# Antibody Fv design against a Verticiella heavy-metal-associated domain-containing protein

Target sequence: MTTQSITLPVQGVTCGGCVATLQRVLGGLPGVASVAVEPASGRTEVRYDPARTDRSAMVQAVQDAGYDVA

Starting Fv, numbered sequentially along each chain: VH: QVQLVQSGAEVKKPGSSVKVSCKASGGSFSNNPISWVRQAPGQGLEWMGGIIAKFGLINYAQKFQGRVTITADESTSTAYMELSSLRSEDTAVYYCARPEYDTNFVVNFGAIPLGIWGQGTTVTVSS VL: QSALTQPASVSASPGQSITISCTGTSSDVVFWDLVSWYQQHPGKAPKLLIFDVSKRPSGVSHRFSGSKSGNTASLTISGLQAEDEADYYCASPENANTKVFGTGTKVTVL

The two are predicted to dock like this:
């Protein structure tokens, strides 16, 4: 399987707990291979299998955790 | 340059616990993942879990969930792995490992290549 | 937790090339773009040889190369030397949070 990358500009990432939450909810999605969060900006890079998940599922997981995606 | 130095060998009885330390030097400790990997005699490598101290980010392999506790002390740049309810099959060399270089991203454990390894800690469980 | 399947042993004479395969043993997804390879000499800690399928860390010989095809990753050692006699392990994310290693391959130089 070949992964793709997407960048999600997650809003409201202001603390260490926020970083851990993003990694848990995105990392728990089927087909996600890595989650890289830049703490200063909330810039979140996800490597994933597009046959198993997509941007919509990722955005939903982030929103369900209480964060917006621009 | 970056080094991981582990605590010395341990001999334990079944049912007891062991706590292995891993002291980092020469690099950033708090921002970098530390993984724990074990190897039973004549067997392969087995990822146990890891920690990123600054963010309290901890994950365990399912096999060890409930028996392993991974912690860190940022003031001493030291990670710890404690394995409880020891059995003879827990006899192994236990390694800590981390990526070779630092990054400004927090990356979970699955994708991280392990470029720097401690020397290993032999734990022997015998009755 | 599933292990990635590798041949138990491979042997060849000095100067020959060998290839070690790494194949998924479960129905779970294996991220072949993120495979790494480790070399371990007896009594020593593992050493990273290859990451992201085919990239070599600084100081690793060009005799080591990696590739992928389908659900298999491969490590090739060209120009086999006595010092290459060691155990070799592949690794991949099991998911974003956890890592899995292959079963290991003992390389013997005849």
């Amino acid at each position: 399987m070949t992964t793709q990358s997407i960048t999600l500009p997650v809003q409201g990432v202001t603390c260490g707990g926020c970083v851990a939450t993003l990694q848990r909810v995105l990392g728990g999605l089927p087909g996600v291979a890595s989650v890289a969060v830049e703490p200063a900006s909330g810039r979140t890079e996800v490597r994933y299998d597009p046959a198993r998940t997509d941007r919509s599922a990722m955005v939903q997981a982030v929103q369900d955790a209480g964060y917006d995606v621009a | 340059q970056v080094q991981l130095v582990q605590s010395g060998a341990e001999v334990k009885k079944p049912g007891s616990s062991v706590k292995v330390s891993c002291k980092a030097s020469g690099g950033s400790f708090s921002n970098n993942p530390i993984s724990w990997v074990r190897q039973a005699p004549g067997q392969g490598l087995e990822w146990m879990g890891g920690i990123i101290a600054k963010f309290g980010l901890i994950n365990y392999a399912q096999k060890f969930q409930g028996r392993v506790t991974i912690t860190a002390d940022e003031s001493t740049s030291t990670a710890y792995m404690e394995l409880s309810s020891l059995r003879s099959e827990d006899t192994a060399v236990y390694y800590c490992a981390r990526p070779e270089y630092d990054t400004n991203f927090v990356v979970n454990f699955g994708a991280i290549p392990l470029g720097i390894w401690g020397q290993g800690t032999t734990v022997t469980v015998s009755s | 937790q599933s292990a990635l399947t590798q041949p138990a042993s491979v042997s060849a004479s000095p100067g020959q090339s060998i290839t070690i395969s790494c194949t998924g043993t479960s129905s779970d997804v294996v991220f072949w773009d993120l495979v790494s390879w480790y070399q371990q000499h007896p009594g020593k800690a593992p050493k990273l040889l290859i990451f992201d399928v085919s990239k070599r860390p600084s100081g690793v010989s060009h005799r080591f190369s990696g590739s992928k095809s389908g659900n298999t990753a491969s490590l090739t050692i060209s120009g086999l030397q006595a010092e290459d006699e060691a155990d070799y392990y592949c690794a991949s994310p099991e998911n974003a949070n956890t890592k899995v290693f292959g079963t290991g391959t003992k390389v013997t130089v005849l």

Nothing here is measured: all structures and effects on binding are model predictions.

## Trial 1: VH V107Y/VL V29A

The V107Y/V29A variant shows essentially unchanged predicted binding. VH 107, in CDR-H3, rests against target strand residue A36 as either valine or tyrosine, so the larger ring finds no new partner. VL 29, in CDR-L1, still grazes target M1 but no longer reaches R52, while VH F105 picks up target R43. The starting design remains the reference.

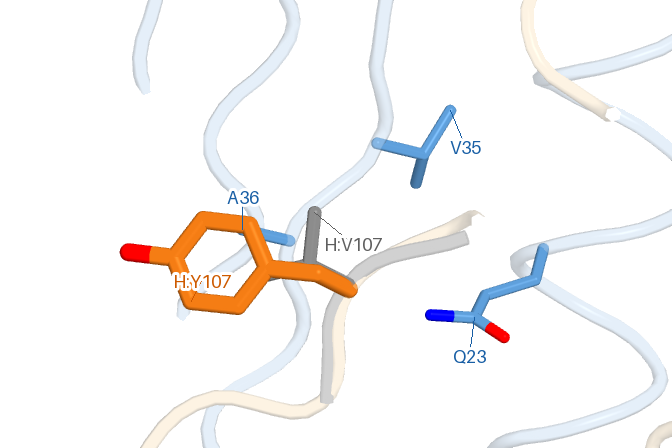
VH V107Y near target Q23, V35 and A36, with the old side chain in gray, the new one in orange and target residues in blue. Only one of the repeated predictions is pictured each time, with dashes for its possible hydrogen bonds; a bond that most other predictions lack is treated as absent in the text.

## Trial 2: VL V30A/F31Y

The predicted effect of V30A/F31Y on binding is strongly negative. In the reference, VL F31 of CDR-L1 lies against target T3, G31, V32 and A33, and VL V30 brushes target M1. The variant cannot be placed reliably on the target, so there are no new contacts to compare. A hydroxyl may fit poorly on that largely nonpolar patch, or alanine may support the loop less well. Neither substitution is kept.

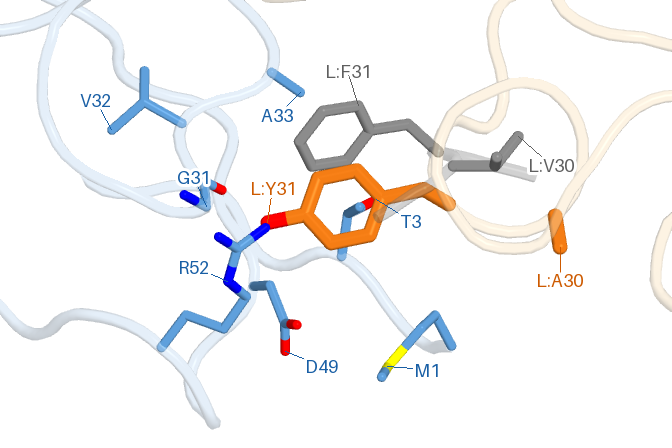
VL V30A/F31Y near target M1, T3, G31, V32 and A33.

## Trial 3: VH F105T

Relative to the reference, F105T is predicted to bind about the same. The CDR-H3 phenylalanine spans target A36, V37, E38 and E45. Threonine keeps A36 and V37 but loses the glutamates, and VL L34 gains target A33. The ring's extra reach appears to contribute little, and the reference stands.

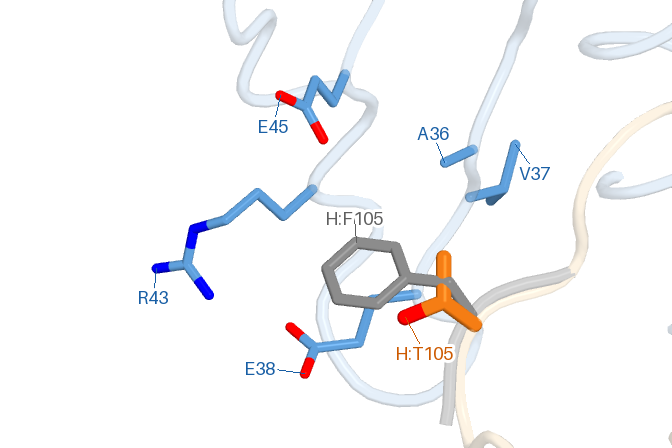
VH F105T beside target A36, V37, E38 and E45.

## Trial 4: VH F105L

The F105L variant shows little change in modelled binding. Of the phenylalanine's partners, leucine retains only target E38, and VL L34 again meets target A33. Since threonine and leucine keep different contacts with the same result, no particular side-chain contact here seems essential. Leucine is not adopted.

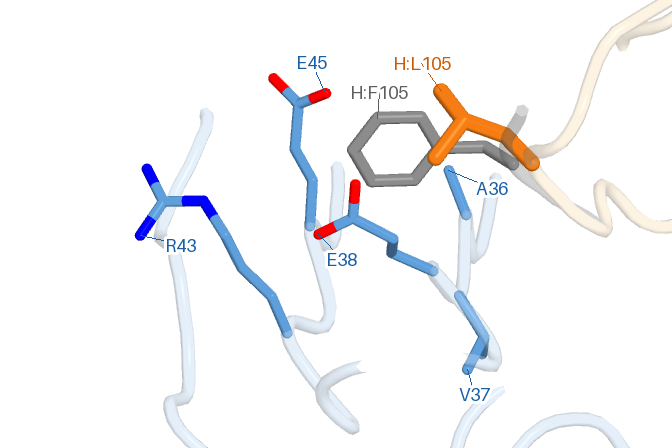
VH F105L beside target A36, V37, E38 and E45.

## Trial 5: VL F31S/N97R

The computed effect of F31S/N97R on binding is neutral. Serine gives up the ring's contact with the target loop and only skims target T3 and A33. In CDR-L3, arginine stays peripheral, near target G27 and G28, without the asparagine's light touch on Q23.

Elsewhere, VH N108 loses its backbone hydrogen bond with target V35, and VL A96 leaves target G27. VL V30 now meets target G31 and A33, and VH A111 meets target S34, which may compensate. The reference is unchanged.

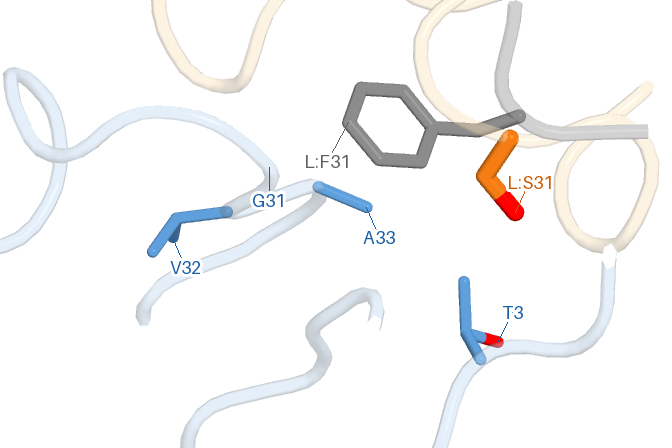
VL F31S near target T3, G31, V32 and A33.

## Trial 6: VH F55L/VL L34I

Relative to the reference, F55L/L34I is predicted to bind worse. VH F55, in CDR-H2, covers target helix residues G16 and V19 and loop residue P39. Leucine keeps the helix but misses the proline, a favorable partner for aromatic rings. VL 34, in CDR-L1, touches target R47 before and after. The lost proline contact is a plausible cause, but isoleucine's different branching could also matter. Both substitutions are dropped.

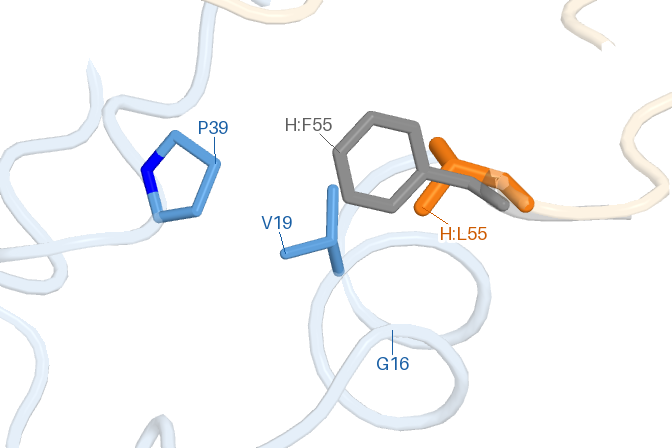
VH F55L beside target G16, V19 and P39.

## Trial 7: VL V30T

The V30T variant shows about the same predicted binding. Threonine resembles valine in shape and makes the same glancing contact with target M1. A hydroxyl seems to be tolerated at this edge of the interface, but without a gain it is not carried forward.

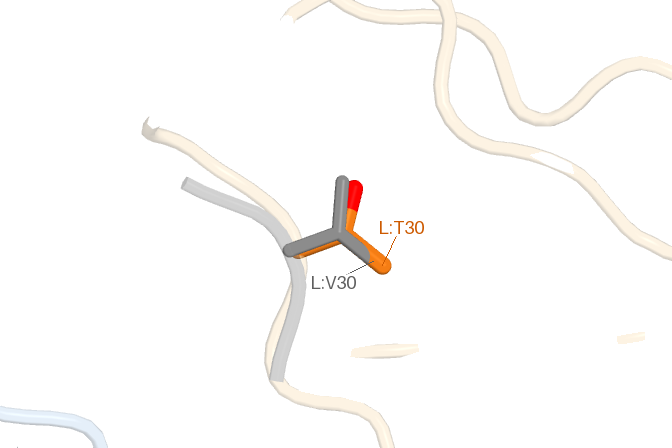
VL V30T, with no target residue close enough to be drawn.

## Trial 8: VH F105Q

The modelled effect of F105Q on binding is neutral. Glutamine keeps target A36, loses V37, E38 and E45, and forms no hydrogen bond with the target. That a flexible polar side chain also serves suggests a permissive position. The reference keeps phenylalanine.

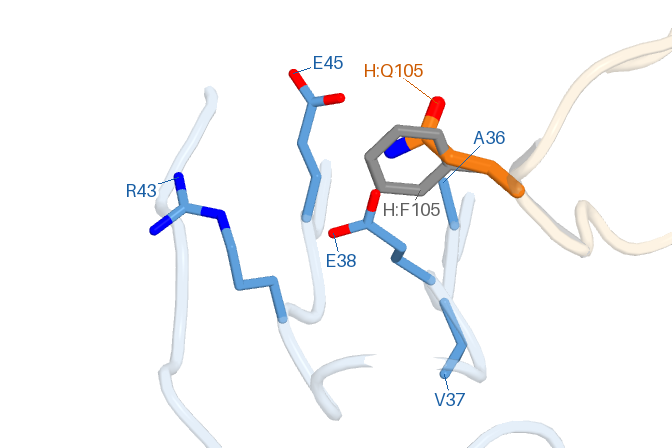
VH F105Q beside target A36, V37, E38 and E45.

## Trial 9: VH F105Y/A111S

Relative to the reference, F105Y/A111S is expected to bind about the same. Tyrosine preserves the ring's contacts with target A36, V37, E38 and E45. Further along CDR-H3, serine grazes target A33 and S34 just as alanine does. Neither new hydroxyl bonds to the target, and VH N108 loses its backbone hydrogen bond with target V35 at no evident net cost. The pair is set aside.

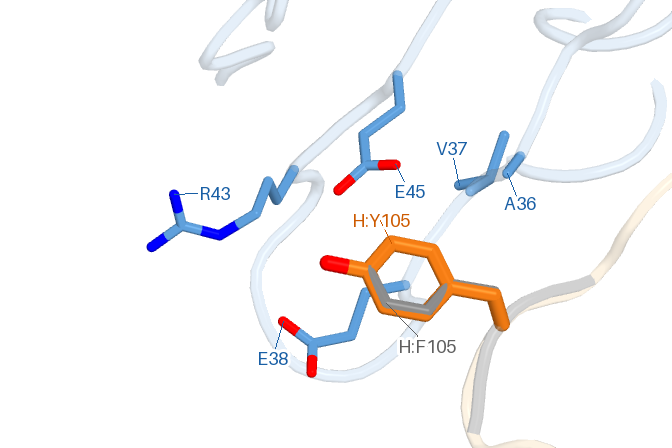
VH F105Y beside target A36, V37, E38 and E45.

## Trial 10: VH F55S/VL L34E

The F55S/L34E variant shows roughly unchanged computed binding. Serine leaves target G16 and P39, sits against V19 and A20, and hydrogen-bonds to Q23. Glutamate stays against target R47, now forming a salt bridge with it and a hydrogen bond to target T3.

VL D52 also pairs with target R47, and new hydrogen bonds link VL D28 to target R52 and VH N108 to the target Q23 backbone. Meanwhile, VH V106 loses its bond to target Q23, and VL F31 leaves target T3. The polar gains may offset the loss of the ring, which would explain the contrast with F55L/L34I. The reference stays.

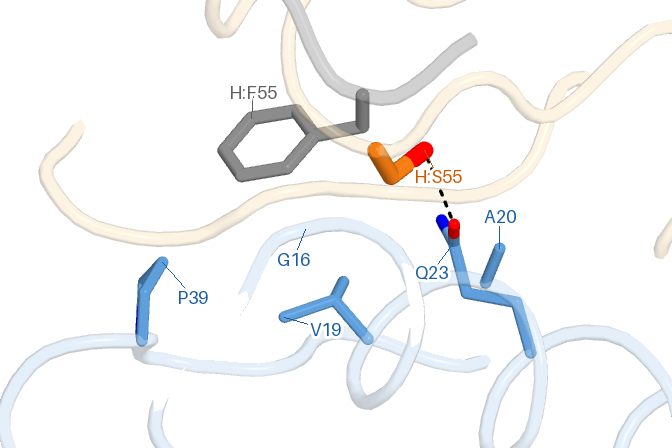
VH F55S near target G16, V19, A20, Q23 and P39.

## Trial 11: VH N108S/VL T98I

The predicted effect of N108S/T98I on binding is positive. VH N108, in CDR-H3, hydrogen-bonds to target Q23 and pairs backbone to backbone with target V35. Serine drops the Q23 bond, keeps the pairing and adds a side-chain bond to the V35 backbone. A short hydroxyl side chain may suit this strand edge better than a longer amide.

VL 98, in CDR-L3, has no persistent target contact as either residue, though an indirect contribution cannot be excluded. VL L34 gains target A33, while VH V107 loosens from target A36. Both substitutions enter the new reference.

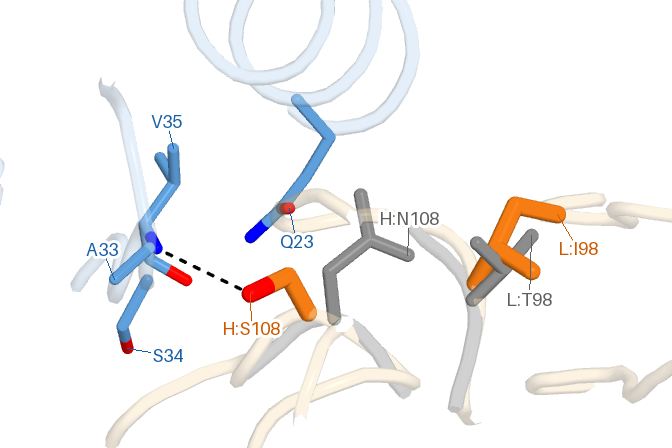
VH N108S/VL T98I, with target Q23, A33, S34 and V35.

## Trial 12: VL P57A

Relative to the new reference, P57A is predicted to bind about the same. This CDR-L2 position makes no lasting contact with the target before or after, and removing proline's backbone constraint apparently matters little. Proline is retained.

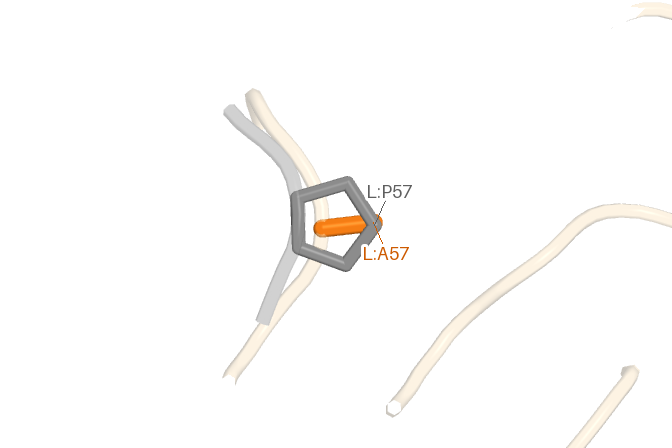
VL P57A, with no target residue near enough to be shown.

## Trial 13: VH L57A/V106N

The L57A/V106N variant shows much poorer predicted binding. In CDR-H2, alanine keeps target A20 but loses the leucine's contact with Q23. In CDR-H3, VH V106 sits against target V19 and P39, and its backbone bonds to Q23 and the V37 backbone. Asparagine keeps V19 and the Q23 bond, loses P39, and replaces the backbone pairing with a side-chain bond to the V37 backbone.

VH F105 also loses target E45. New contacts from VH A111 to target S34 and from VL N97 to the target Q23 backbone do not make up the deficit. An amide on a hydrophobic patch and disrupted backbone pairing are likely costs, though L57A may share responsibility. Neither is kept.

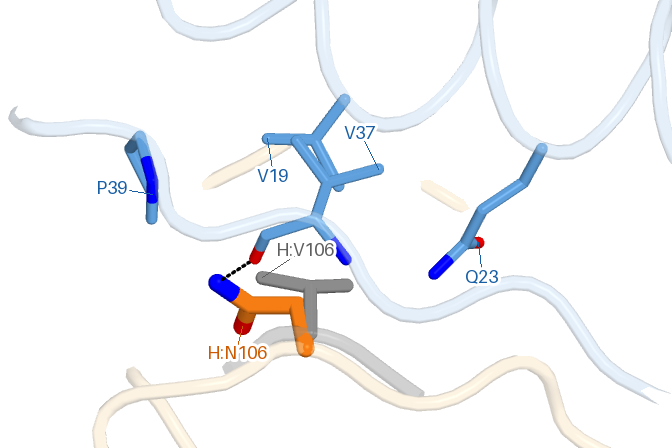
VH V106N beside target V19, Q23, V37 and P39.

## Trial 14: VL A96W

The computed effect of A96W on binding is positive. The CDR-L3 alanine touches target G27 and V32 and pairs with the V32 backbone. Tryptophan loses that pairing but keeps both contacts, extends along the target helix to Q23 and R24, and hydrogen-bonds to the G27 backbone. Glycine leaves the helix surface open, which likely lets the broad indole lie close and donate its NH.

VH N104 gains target E38, and VH L57 loses target Q23. As the only substitution, A96W accounts for the predicted improvement and joins the reference.

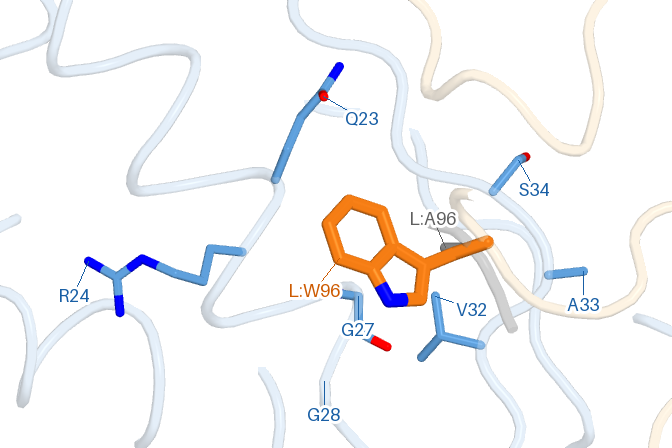
VL A96W beside target Q23, R24, G27 and V32.

## Trial 15: VH V107I/S108N

Relative to the reference, V107I/S108N is predicted to bind worse. Isoleucine settles against target A36, where valine only brushes target Q23, V35 and A36. Asparagine keeps the bonds to target V35 and adds contact with S34 and a bond to the A33 backbone.

On the other chain, VL F31 loses target G31 and V32, and VL W96 loses target V32, while VL V29 gains target M1 and VL V30 gains target T3 and G31. The bulkier CDR-H3 pair may shift the VL aromatics off the target loop. This agrees with a preference for serine at VH 108 but does not isolate it. The reference is retained.

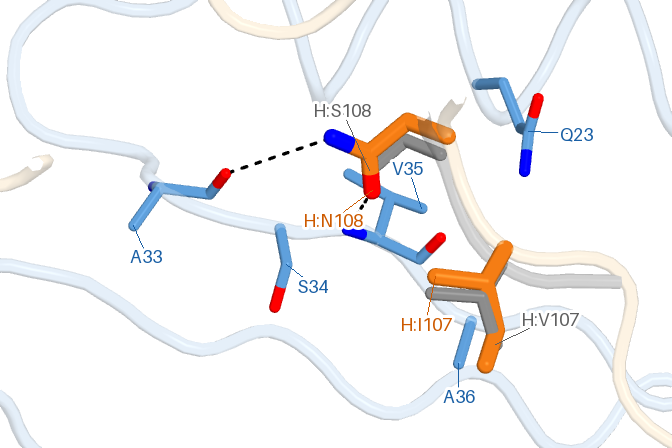
VH V107I/S108N beside target Q23, A33, S34, V35 and A36.

## Final design

The best design carries VH N108S and VL A96W/T98I. It is predicted to bind far better than the start, with a confidently modelled interface.

Final sequence: VH: QVQLVQSGAEVKKPGSSVKVSCKASGGSFSNNPISWVRQAPGQGLEWMGGIIAKFGLINYAQKFQGRVTITADESTSTAYMELSSLRSEDTAVYYCARPEYDTNFVVSFGAIPLGIWGQGTTVTVSS VL: QSALTQPASVSASPGQSITISCTGTSSDVVFWDLVSWYQQHPGKAPKLLIFDVSKRPSGVSHRFSGSKSGNTASLTISGLQAEDEADYYCASPENWNIKVFGTGTKVTVL

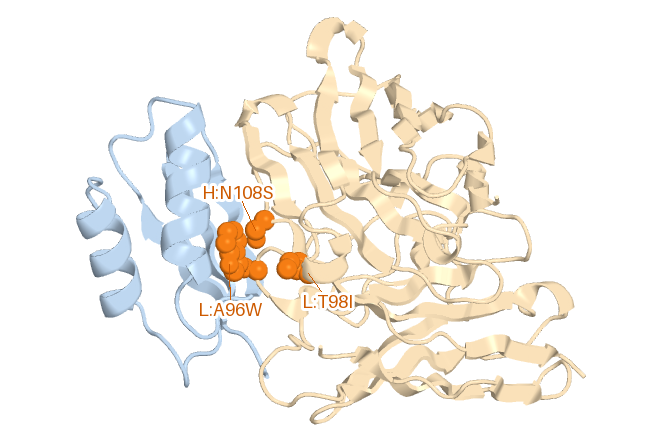
The final complex, with the target in pale blue, the binder in pale orange and side chains that differ from the start as orange spheres.

## What this target wants from a binder

The predictions favor a CDR-H3 that pairs with the target strand, VH V106 bonding to V37 and VH S108 to V35. They lean toward a hydrophobic side chain at VH 106 and a small hydroxyl at VH 108, although both inferences rest on paired substitutions. The clearest preference is for tryptophan over alanine at VL 96, covering the target helix from Q23 to G27.

Around this core, VH F55 covers target G16, V19 and P39, VL F31 covers target G31 to A33, and VL D33 hydrogen-bonds to target T3. Either ring can give way to serine without predicted loss, but this is seen only alongside another substitution and rearranged contacts. VH 105 accepts aromatic, aliphatic and polar side chains with no predicted gain.

The models most strongly disfavor VH L57A/V106N and VL V30A/F31Y, followed by VH F55L/VL L34I and VH V107I/S108N. Together these argue against putting an amide on the target's V19/P39 patch, uncovering P39 without compensation, or crowding the strand edge.